# Shaping a helical minibinder against ATG_18270

The surface this binder covers is a sheet of β-strands, edged by loops and dotted with charged, polar and hydrophobic side chains. It belongs to UPF0201 protein ATG_18270 from Thermoprotei, and the sequence used may be just one domain. All structures and binding effects here are model predictions, so experiments might show something different.

Target: MRLRVEAEVRPTEDLEKVRKAILNIFNIEDFRVVDAGEYRVLVGESGSITSLLKLRELIVRGKIADTARRIIAKNSTERYVSFKINKQAAFAGKLSFVEDDRESSLGPINVFIEARDSKELIDWLAPNTHEKAMMEMPRDL

Starting binder, 89 residues: MKKITVDELIKLIKRMIKEAKEIAKSKDVSEEQKKAAKDFKKFLKNYLKMVKLRAKRYGSGVASELYKDHADMIEELFKDLLKELKKSQ

This is the structural model for those sequences.
Amino acid sequence: MRLRVEAEVRPTEDLEKVRKAILNIFNIEDFRVVDAGEYRVLVGESGSITSLLKLRELIVRGKIADTARRIIAKNSTERYVSFKINKQAAFAGKLSFVEDDRESSLGPINVFIEARDSKELIDWLAPNTHEKAMMEMPRDL
Amino acid sequence: MKKITVDELIKLIKRMIKEAKEIAKSKDVSEEQKKAAKDFKKFLKNYLKMVKLRAKRYGSGVASELYKDHADMIEELFKDLLKELKKSQ
């Protein structure tokens, strides 16, 4: 599997605070900055499913699996999912999904995941039944 | 990995959307295959919107740097769709 997250660092924002917002939701060690002149884009990447453990815990503990599942599955193929999360909520350690860029004044955290089986990933990540909540972490996605 | 400009990526995505649309209209594919093509088309339309917005906001050069590796991913996903369709024909 491959995770990529992207967040714009607006001129009024601190890069390290944007990185912290991402780290509150994802476990990522590999970050880089793409300089767009007035704007910067922070890019985080991981090939490990463990990068998603914080996200799964937030979905399960927050009891928002039905909502998360709907949003994540809305823009998916067999091998790819993408969704957006609220950057400011993430900085506060809270998971909030964004369905439209206009819903976030500072721009969202854009999330892209390539996996061998997006349905298995979604079932594990956003378990909406007891059986799915008991799923072991997929090791070969 | 093939590196392309964002303008070339936009053209590639538009072509794949057109091809996925034709697959979804075909009478030679199963309902499951039609759904896969429609889901892929929907994904690509949303992705295209994002790439266009980024190209407009940052300019083509920076957008090309952001997405330089994505053409191969998109082409592989489309090839996987085509393989699934051919297995049933």
């Amino acid at each position: 599997m491959r995770l990529r997250v992207e967040a714009e660092v607006r001129p009024t924002e601190d890069l390290e605070k944007v990185r912290k917002a991402i780290l509150n939701i994802f476990n990522i060690e590999d970050f880089r900055v793409v300089d767009a002149g007035e704007y910067r884009v922070l890019v985080g990447e991981s090939g490990s499913i463990t990068s998603l453990l914080k996200l799964r815990e937030l979905i399960v503990r927050g009891k928002i699996a039905d909502t998360a599942r709907r949003i994540i599955a809305k823009n998916s193929t067999e091998r790819y999912v993408s969704f957006k999360i609220n950057k400011q909520a993430a900085f506060a350690g809270k998971l909030s999904f964004v369905e439209d860029d206009r819903e976030s004044s500072l721009g969202p955290i854009n999330v892209f995941i390539e996996a061998r089986d997006s349905k298995e990933l979604i079932d594990w990540l956003a378990p909406n039944t007891h059986e799915k909540a008991m799923m072991e972490m997929p090791r070969d996605l | 990995m093939k590196k392309i400009t964002v303008d070339e990526l936009i053209k590639l995505i538009k072509r794949m959307i057109k091809e996925a649309k034709e697959i979804a209209k075909s009478k030679d594919v199963s309902e499951e295959q039609k759904k896969a093509a429609k889901d892929f088309k929907k994904f690509l339309k949303n992705y295209l919107k994002m790439v266009k917005l980024r190209a407009k906001r940052y300019g083509s050069g920076v957008a090309s740097e952001l997405y330089k590796d994505h053409a191969d991913m998109i082409e592989e996903l489309f090839k996987d769709l085509l393989k699934e369709l051919k297995k049933s024909q």

Each round alters the baseline, the best design so far. Replaced residues always belong to the binder, and the residues they touch belong to the target.

## Round 1: valine in place of Leu77

Leu77 sits in the binder's third helix and has no contacts to describe, because the starting design has no reliable pose.

The replacement is predicted to be advantageous and becomes the baseline. Val77 rests against the target's Tyr80, where a shorter hydrophobic side chain may fit more easily.

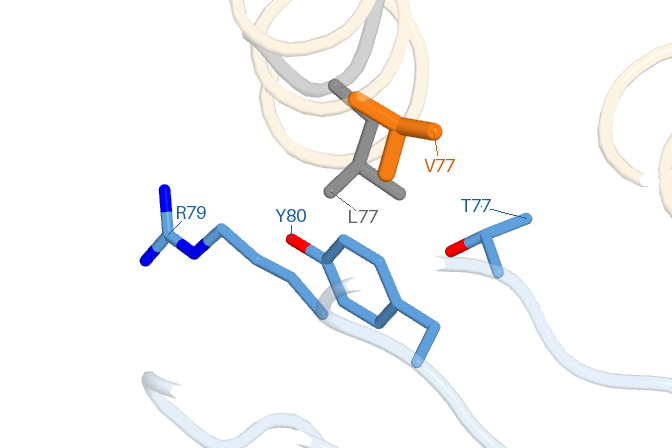
Valine in place of Leu77 near target Thr77, Arg79 and Tyr80, with the old side chain gray, the new one orange and the target's residues blue. In every panel, a dashed line is a polar contact in that particular model; the description keeps to bonds found in a majority of the models.

## Round 2: leucine in place of Tyr58 and Glu76, serine in place of Val77

Tyr58, in the second helix, hydrogen-bonds to Glu8 and lies against Ala36, Tyr39 and Val41. Glu76 has no steady partner, and Val77 touches Tyr80.

This variant is a poorer predicted binder, with no clear pose. Losing the tyrosine's hydroxyl or the valine's hydrophobic surface could matter, but the effects cannot be separated.

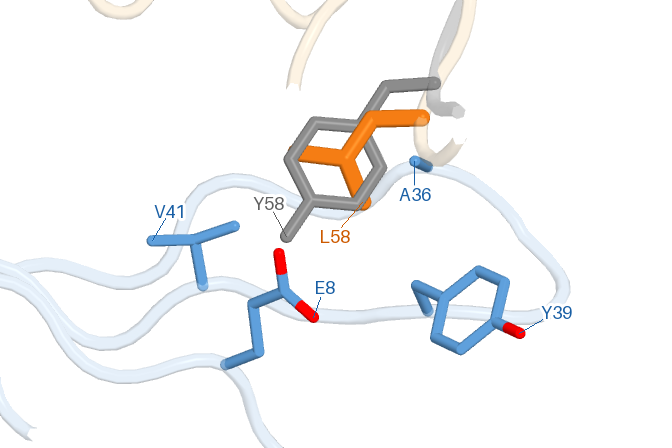
Leucine in place of Tyr58, with target Glu8, Ala36, Tyr39 and Val41.

## Round 3: lysine in place of Glu84

Glu84, late in the third helix, makes no lasting contact with the target.

The charge reversal is predicted to be tolerated, and the baseline stays. Lys84 forms a salt bridge with Glu78, perhaps too exposed to water to add much.

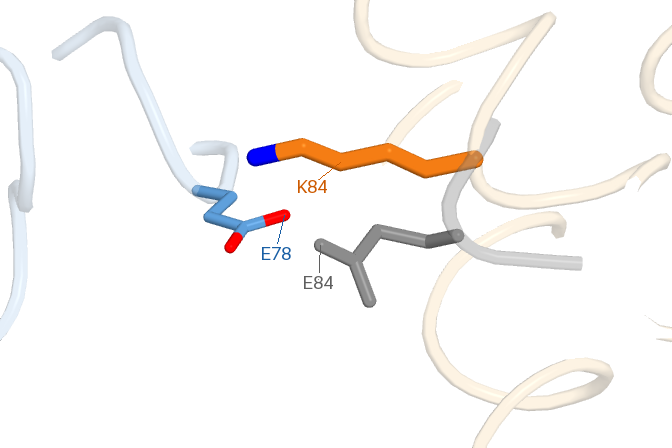
Lysine in place of Glu84, with target Glu78.

## Round 4: tyrosine in place of Phe43

From the second helix, Phe43 nestles among Asn75, Ser76, Thr77, Tyr80 and Ser82.

Predicted binding suffers badly, and no dependable pose remains. Tyrosine adds only a hydroxyl, which suggests that this niche lacks the room or a suitable hydrogen-bond partner for it.

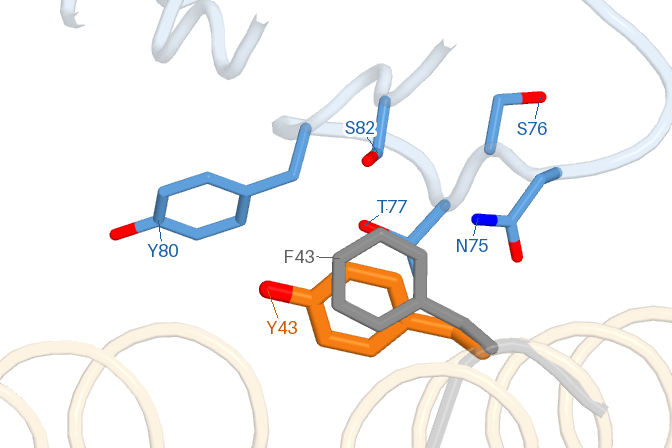
Tyrosine in place of Phe43, overlaid on the earlier pose, with target Asn75, Ser76, Thr77, Tyr80 and Ser82.

## Round 5: alanine in place of Phe40, valine in place of Leu66, asparagine in place of His70

Phe40, in the second helix, touches Thr77. In the third, Leu66 covers Val34 and Val41 while its backbone hydrogen-bonds to Arg4, and His70 grazes Arg4 and Glu6.

Together these give a better predicted binder, the new baseline. Val66 keeps the leucine's contacts, Ala40 just brushes Thr77, and Asn70 just brushes Arg4. Elsewhere, the binder's Lys42 reaches Lys74, Met50 reaches Asn110, and Arg57 trades a hydrogen bond to Tyr39 for contact with Glu8. Smaller side chains may let the helices settle better, though no single replacement can take the credit.

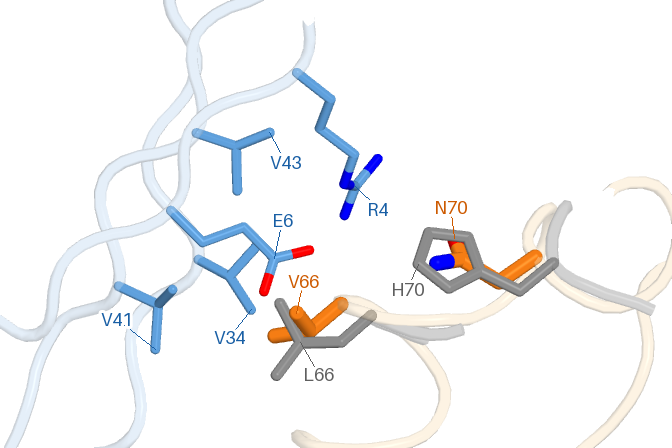
Valine in place of Leu66 and asparagine in place of His70, with target Arg4, Glu6, Val34 and Val41.

## Round 6: asparagine in place of Arg54, arginine in place of Val62, glutamate in place of Asn70

Arg54, in the second helix, forms a salt bridge with Glu8. Val62, in the following loop, leans on Ala36, and Asn70 hardly reaches Arg4.

The combination is predicted to be severely damaging and leaves the pose uncertain. Removing a positive charge and adding a negative one near the target's Glu6 and Glu8 may be responsible, as may crowding at the loop.

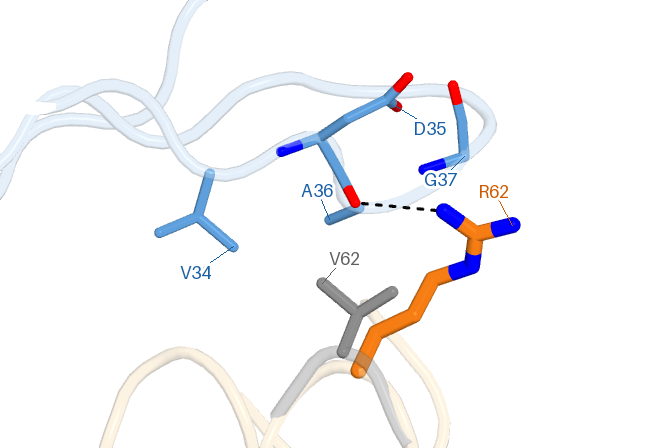
Arginine in place of Val62, with target Val34, Asp35, Ala36 and Gly37.

## Round 7: threonine in place of Asn46, glutamate in place of Asp69, leucine in place of Val77

Asn46, in the second helix, hydrogen-bonds to Asn75. Asp69 has no regular partner, and Val77 meets Tyr80.

The result is a far poorer predicted binder that finds no convincing pose. Restoring leucine undoes the gainful replacement of round 1, making it a suspect, though the other two may contribute.

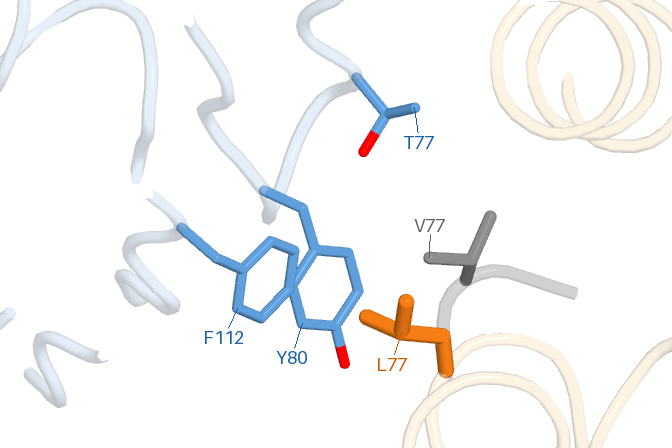
Leucine in place of Val77, with target Thr77, Tyr80 and Phe112.

## Round 8: glutamate in place of Val66

Val66 sits on Val34 and Val41, with its backbone bonded to Arg4.

This replacement is predicted to be very damaging, and the pose becomes unreliable. Pressing a carboxylate against two valines probably strips away its water with little in return.

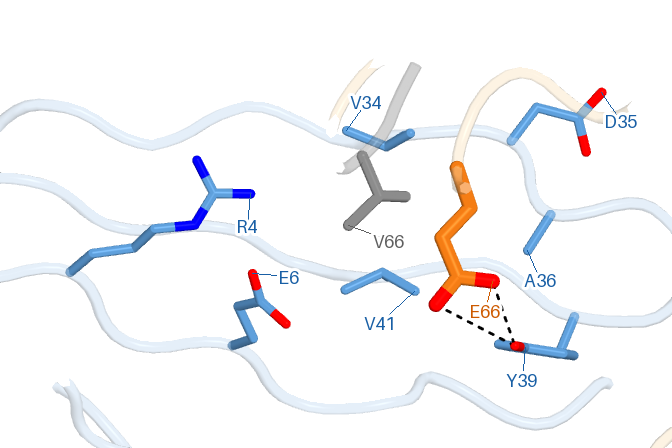
Glutamate in place of Val66, with target Arg4, Glu6, Val34 and Val41.

## Round 9: leucine in place of Arg57, histidine in place of Asn70, glutamine in place of Glu76

Arg57, in the second helix, pairs with Glu8 and touches Tyr39, but lies near the like charge of Arg10. Asn70 skims Arg4, while Glu76 now pairs with Arg79 and touches Tyr80.

The trio makes a poorer predicted binder. Leu57 has no steady contact, Gln76 keeps only Tyr80, and His70 hydrogen-bonds to Glu6. The binder's Tyr58, Ser64 and Tyr67 also gain hydrogen bonds, but these apparently fail to offset the lost salt bridges and packing.

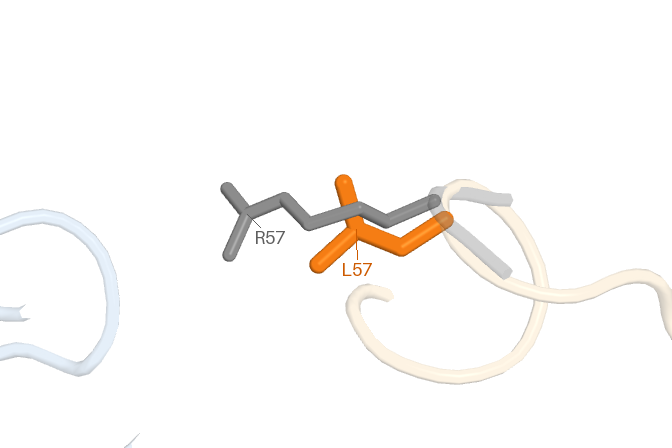
Leucine in place of Arg57, with the old binder overlaid on the new pose.

## Round 10: leucine in place of Arg54

Arg54 supplies a salt bridge to Glu8.

On its own, this replacement is predicted to be highly damaging, with no trustworthy pose. Both it and the asparagine of round 6 remove the charge and shorten the reach, suggesting that the ion pair anchors the helix.

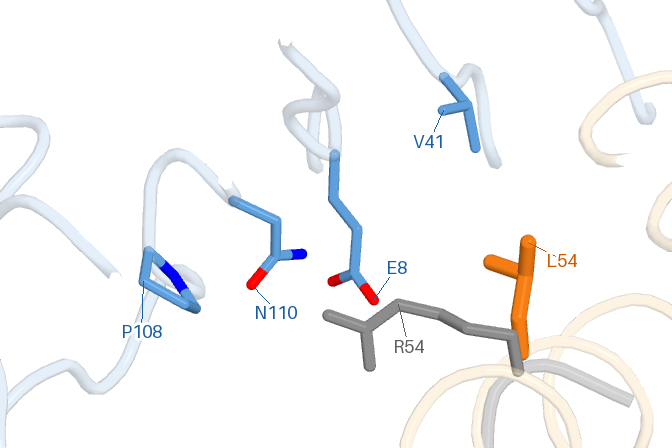
Leucine in place of Arg54, with target Glu8, Val41, Pro108 and Asn110.

## Round 11: tyrosine in place of Phe43

In the current baseline, Phe43 contacts Asn75, Thr77, Tyr80 and Ser82.

Tyrosine again yields a much poorer predicted binder without a settled pose. The niche seems to reject the hydroxyl in both backgrounds.

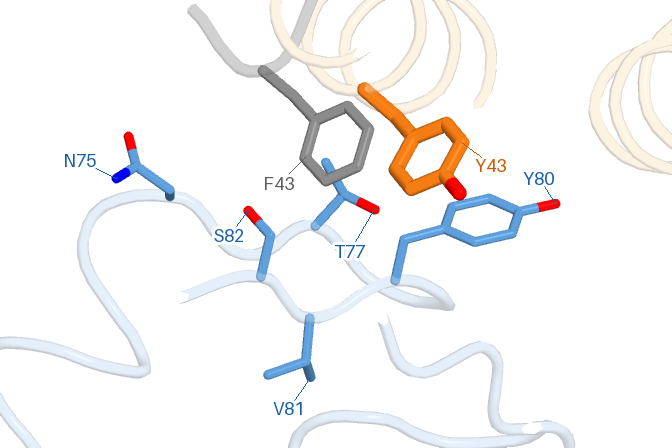
Tyrosine in place of Phe43, with target Asn75, Thr77, Tyr80, Val81 and Ser82.

## Round 12: phenylalanine in place of Glu76

Glu76 forms a salt bridge with Arg79 and lies against Tyr80.

The prediction is that this is strongly damaging. Phe76 finds no stable partner, and a new bond from the binder's Val66 backbone to Arg32 does not compensate. Losing the charge pair is a plausible cause.

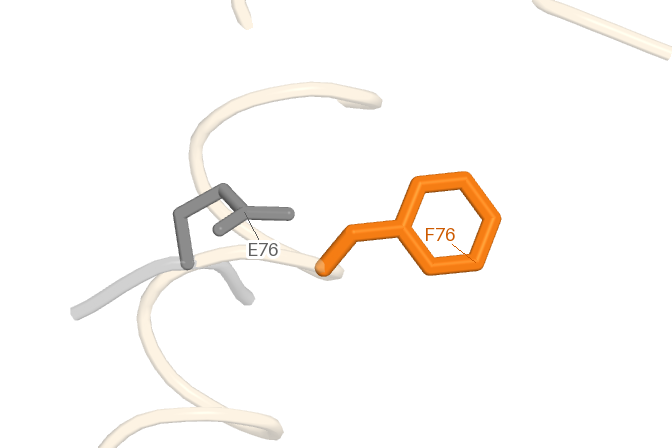
Phenylalanine in place of Glu76, with the old binder overlaid on the new pose.

## Round 13: isoleucine in place of Tyr47

Tyr47, in the second helix, rests on Phe112.

Isoleucine is predicted to be highly advantageous and enters the baseline. It still touches Phe112, but its neighbours shift: the binder's Asp39 reaches Thr77, Phe43 exchanges Asn75 for Val81, Asn46 hydrogen-bonds to Ser82, and Lys42 leaves Lys74. A compact hydrophobic side chain may seat the helix better on the sheet.

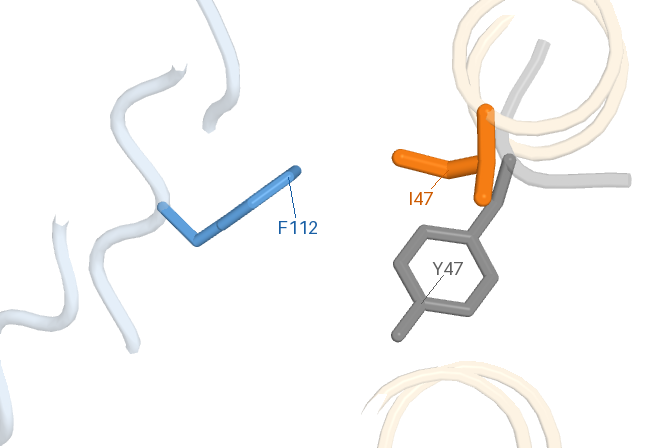
Isoleucine in place of Tyr47, with target Phe112.

## Round 14: proline in place of Val66, threonine in place of Glu76, glutamate in place of Asp80

Val66 touches Val41, and Glu76 now only grazes Tyr80. Asp80, further along the third helix, pairs with Arg79.

This design is a far poorer predicted binder. Pro66 covers Val34 and Val41, Thr76 meets Tyr80, and Glu80 hydrogen-bonds to Thr77 and the Arg79 backbone. The salt bridge disappears, as does the binder's bond from Ser64 to the Asp35 backbone. Proline might distort the start of the helix, but its effect is not isolated.

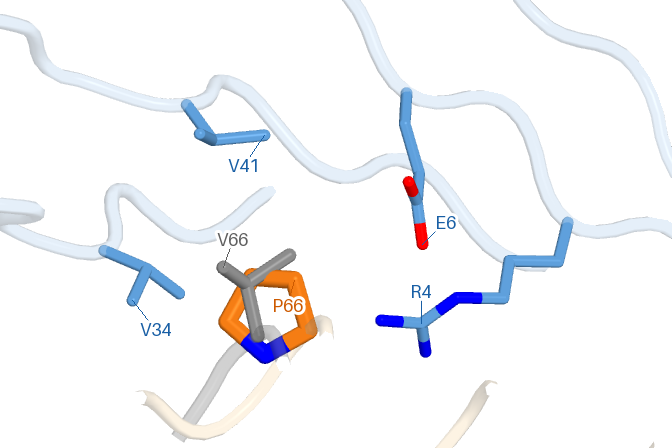
Proline in place of Val66, with target Arg4, Glu6, Val34 and Val41.

## Round 15: valine in place of Leu53

Leu53, in the second helix, lies against Asp101.

Valine is predicted to be tolerated, leaving the baseline as it is. It keeps the contact, and the binder's Arg57 gains a hydrogen bond to the Asp101 backbone. The exact size here seems to matter little.

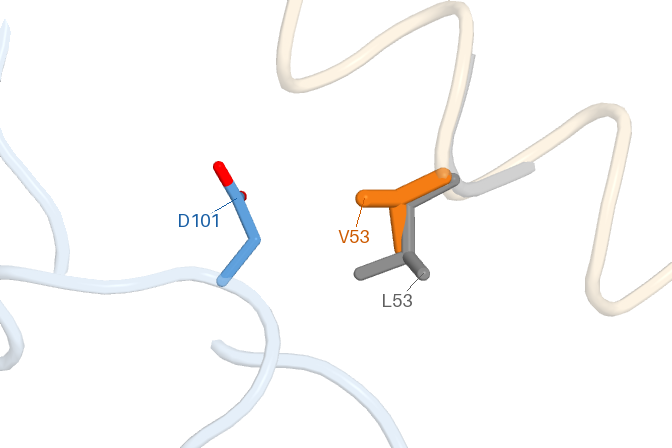
Valine in place of Leu53, with target Asp101.

## Round 16: glutamine in place of Met50

Met50 extends from the second helix across Asn110 and Phe112.

The replacement is predicted to be damaging. Gln50 touches Lys84 instead, and the binder loses hydrogen bonds from Asn46 to Ser82 and from Arg57 to the Ser104 backbone. A polar amide is probably a worse partner for Phe112 than flexible, hydrophobic methionine.

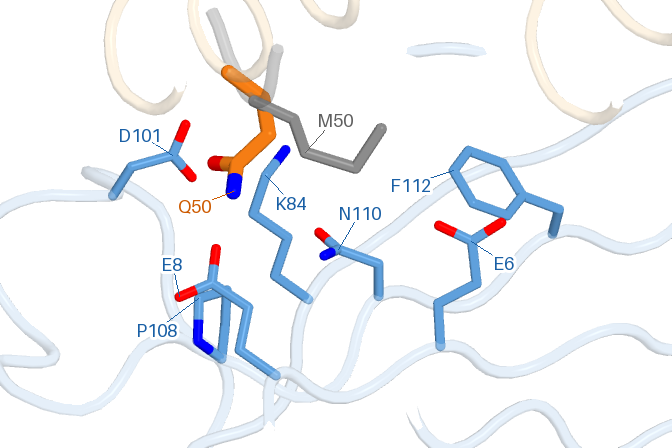
Glutamine in place of Met50, with target Lys84, Asn110 and Phe112.

## Round 17: leucine in place of Phe43, valine in place of Tyr67, tyrosine in place of Glu76

Phe43 contacts Thr77, Tyr80, Val81 and Ser82. Tyr67, in the third helix, hydrogen-bonds to Tyr39, and Glu76 brushes Tyr80.

A much poorer predicted binder results. Leu43 touches only Asn75 and Tyr80, Val67 loses its hold, and Tyr76 bonds to Glu114. Hydrogen bonds from the binder's Asn46, Tyr58 and Ser64 also vanish. An underfilled niche at position 43 could be part of the explanation.

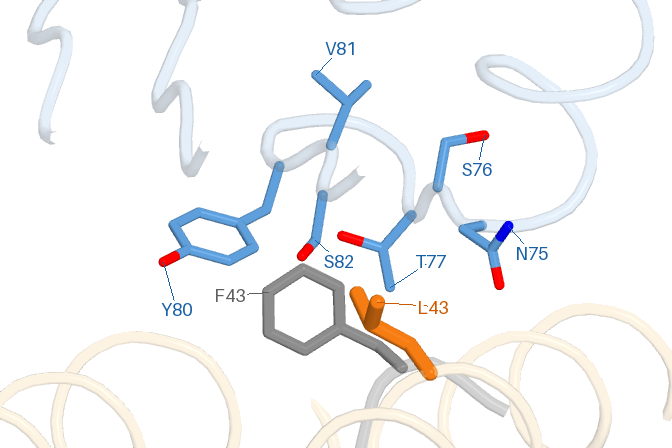
Leucine in place of Phe43, with target Asn75, Thr77, Tyr80, Val81 and Ser82.

## Round 18: leucine in place of Asp69

Asp69, in the third helix, now forms salt bridges with Arg4 and Arg32.

Leucine is predicted to be tolerated, and is not carried forward. It lies against Arg4 and bonds to it through the backbone, while the binder's Asn46 loses its bond to Ser82. The contacts do not explain why these losses cost so little.

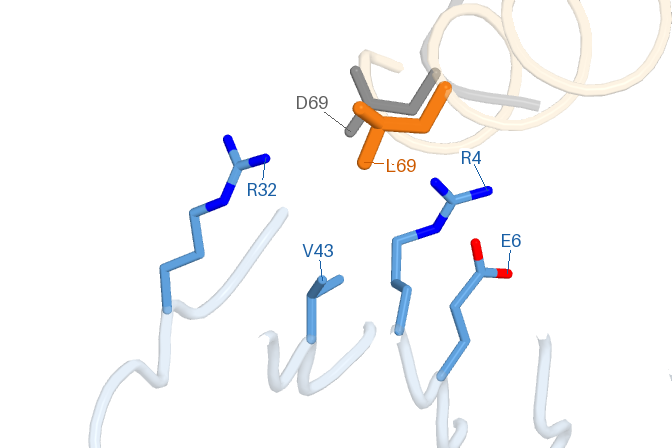
Leucine in place of Asp69, with target Arg4, Glu6 and Arg32.

## What this target wants from a binder

The best design comes from round 13 and carries Ala40, Ile47, Val66, Asn70 and Val77. It is a far better predicted binder than the start, with a confidently modelled interface.

Final binder: MKKITVDELIKLIKRMIKEAKEIAKSKDVSEEQKKAAKDAKKFLKNILKMVKLRAKRYGSGVASEVYKDNADMIEEVFKDLLKELKKSQ

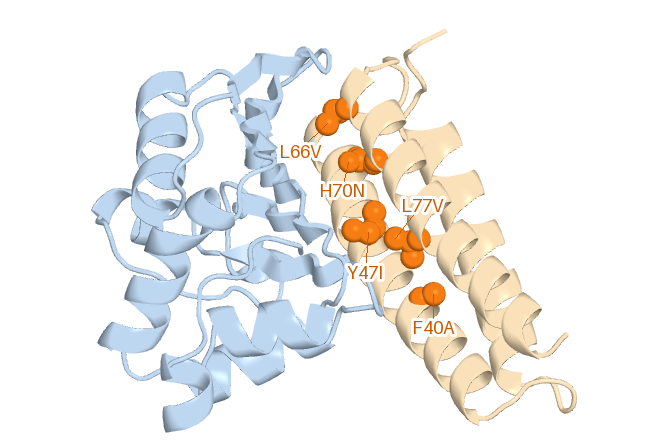
The final complex, with the target pale blue, the binder pale orange and side chains that differ from the start as orange spheres.

The predictions favor well-sized hydrophobic side chains on the binder's second and third helices: phenylalanine at 43 in the niche beside the target's Tyr80, isoleucine at 47 and methionine at 50 over Phe112, valine at 66 on Val41, and valine at 77 against Tyr80.

They also favor arginine at binder position 54, which pairs with the target's Glu6 and Glu8. The binder's Asn46, Arg57, Tyr58, Tyr67, Glu76 and Asp80 look worth keeping, though only Glu76 was tested alone. Positions 53, 69 and 84 each accept an alternative.

The predictions argue against a hydroxyl on the ring at 43, a polar amide at 50, a neutral residue at 54, a negative charge at 66 and an aromatic ring at 76. At 47 and 77, they prefer the smaller, branched hydrophobic side chain to the bulkier original.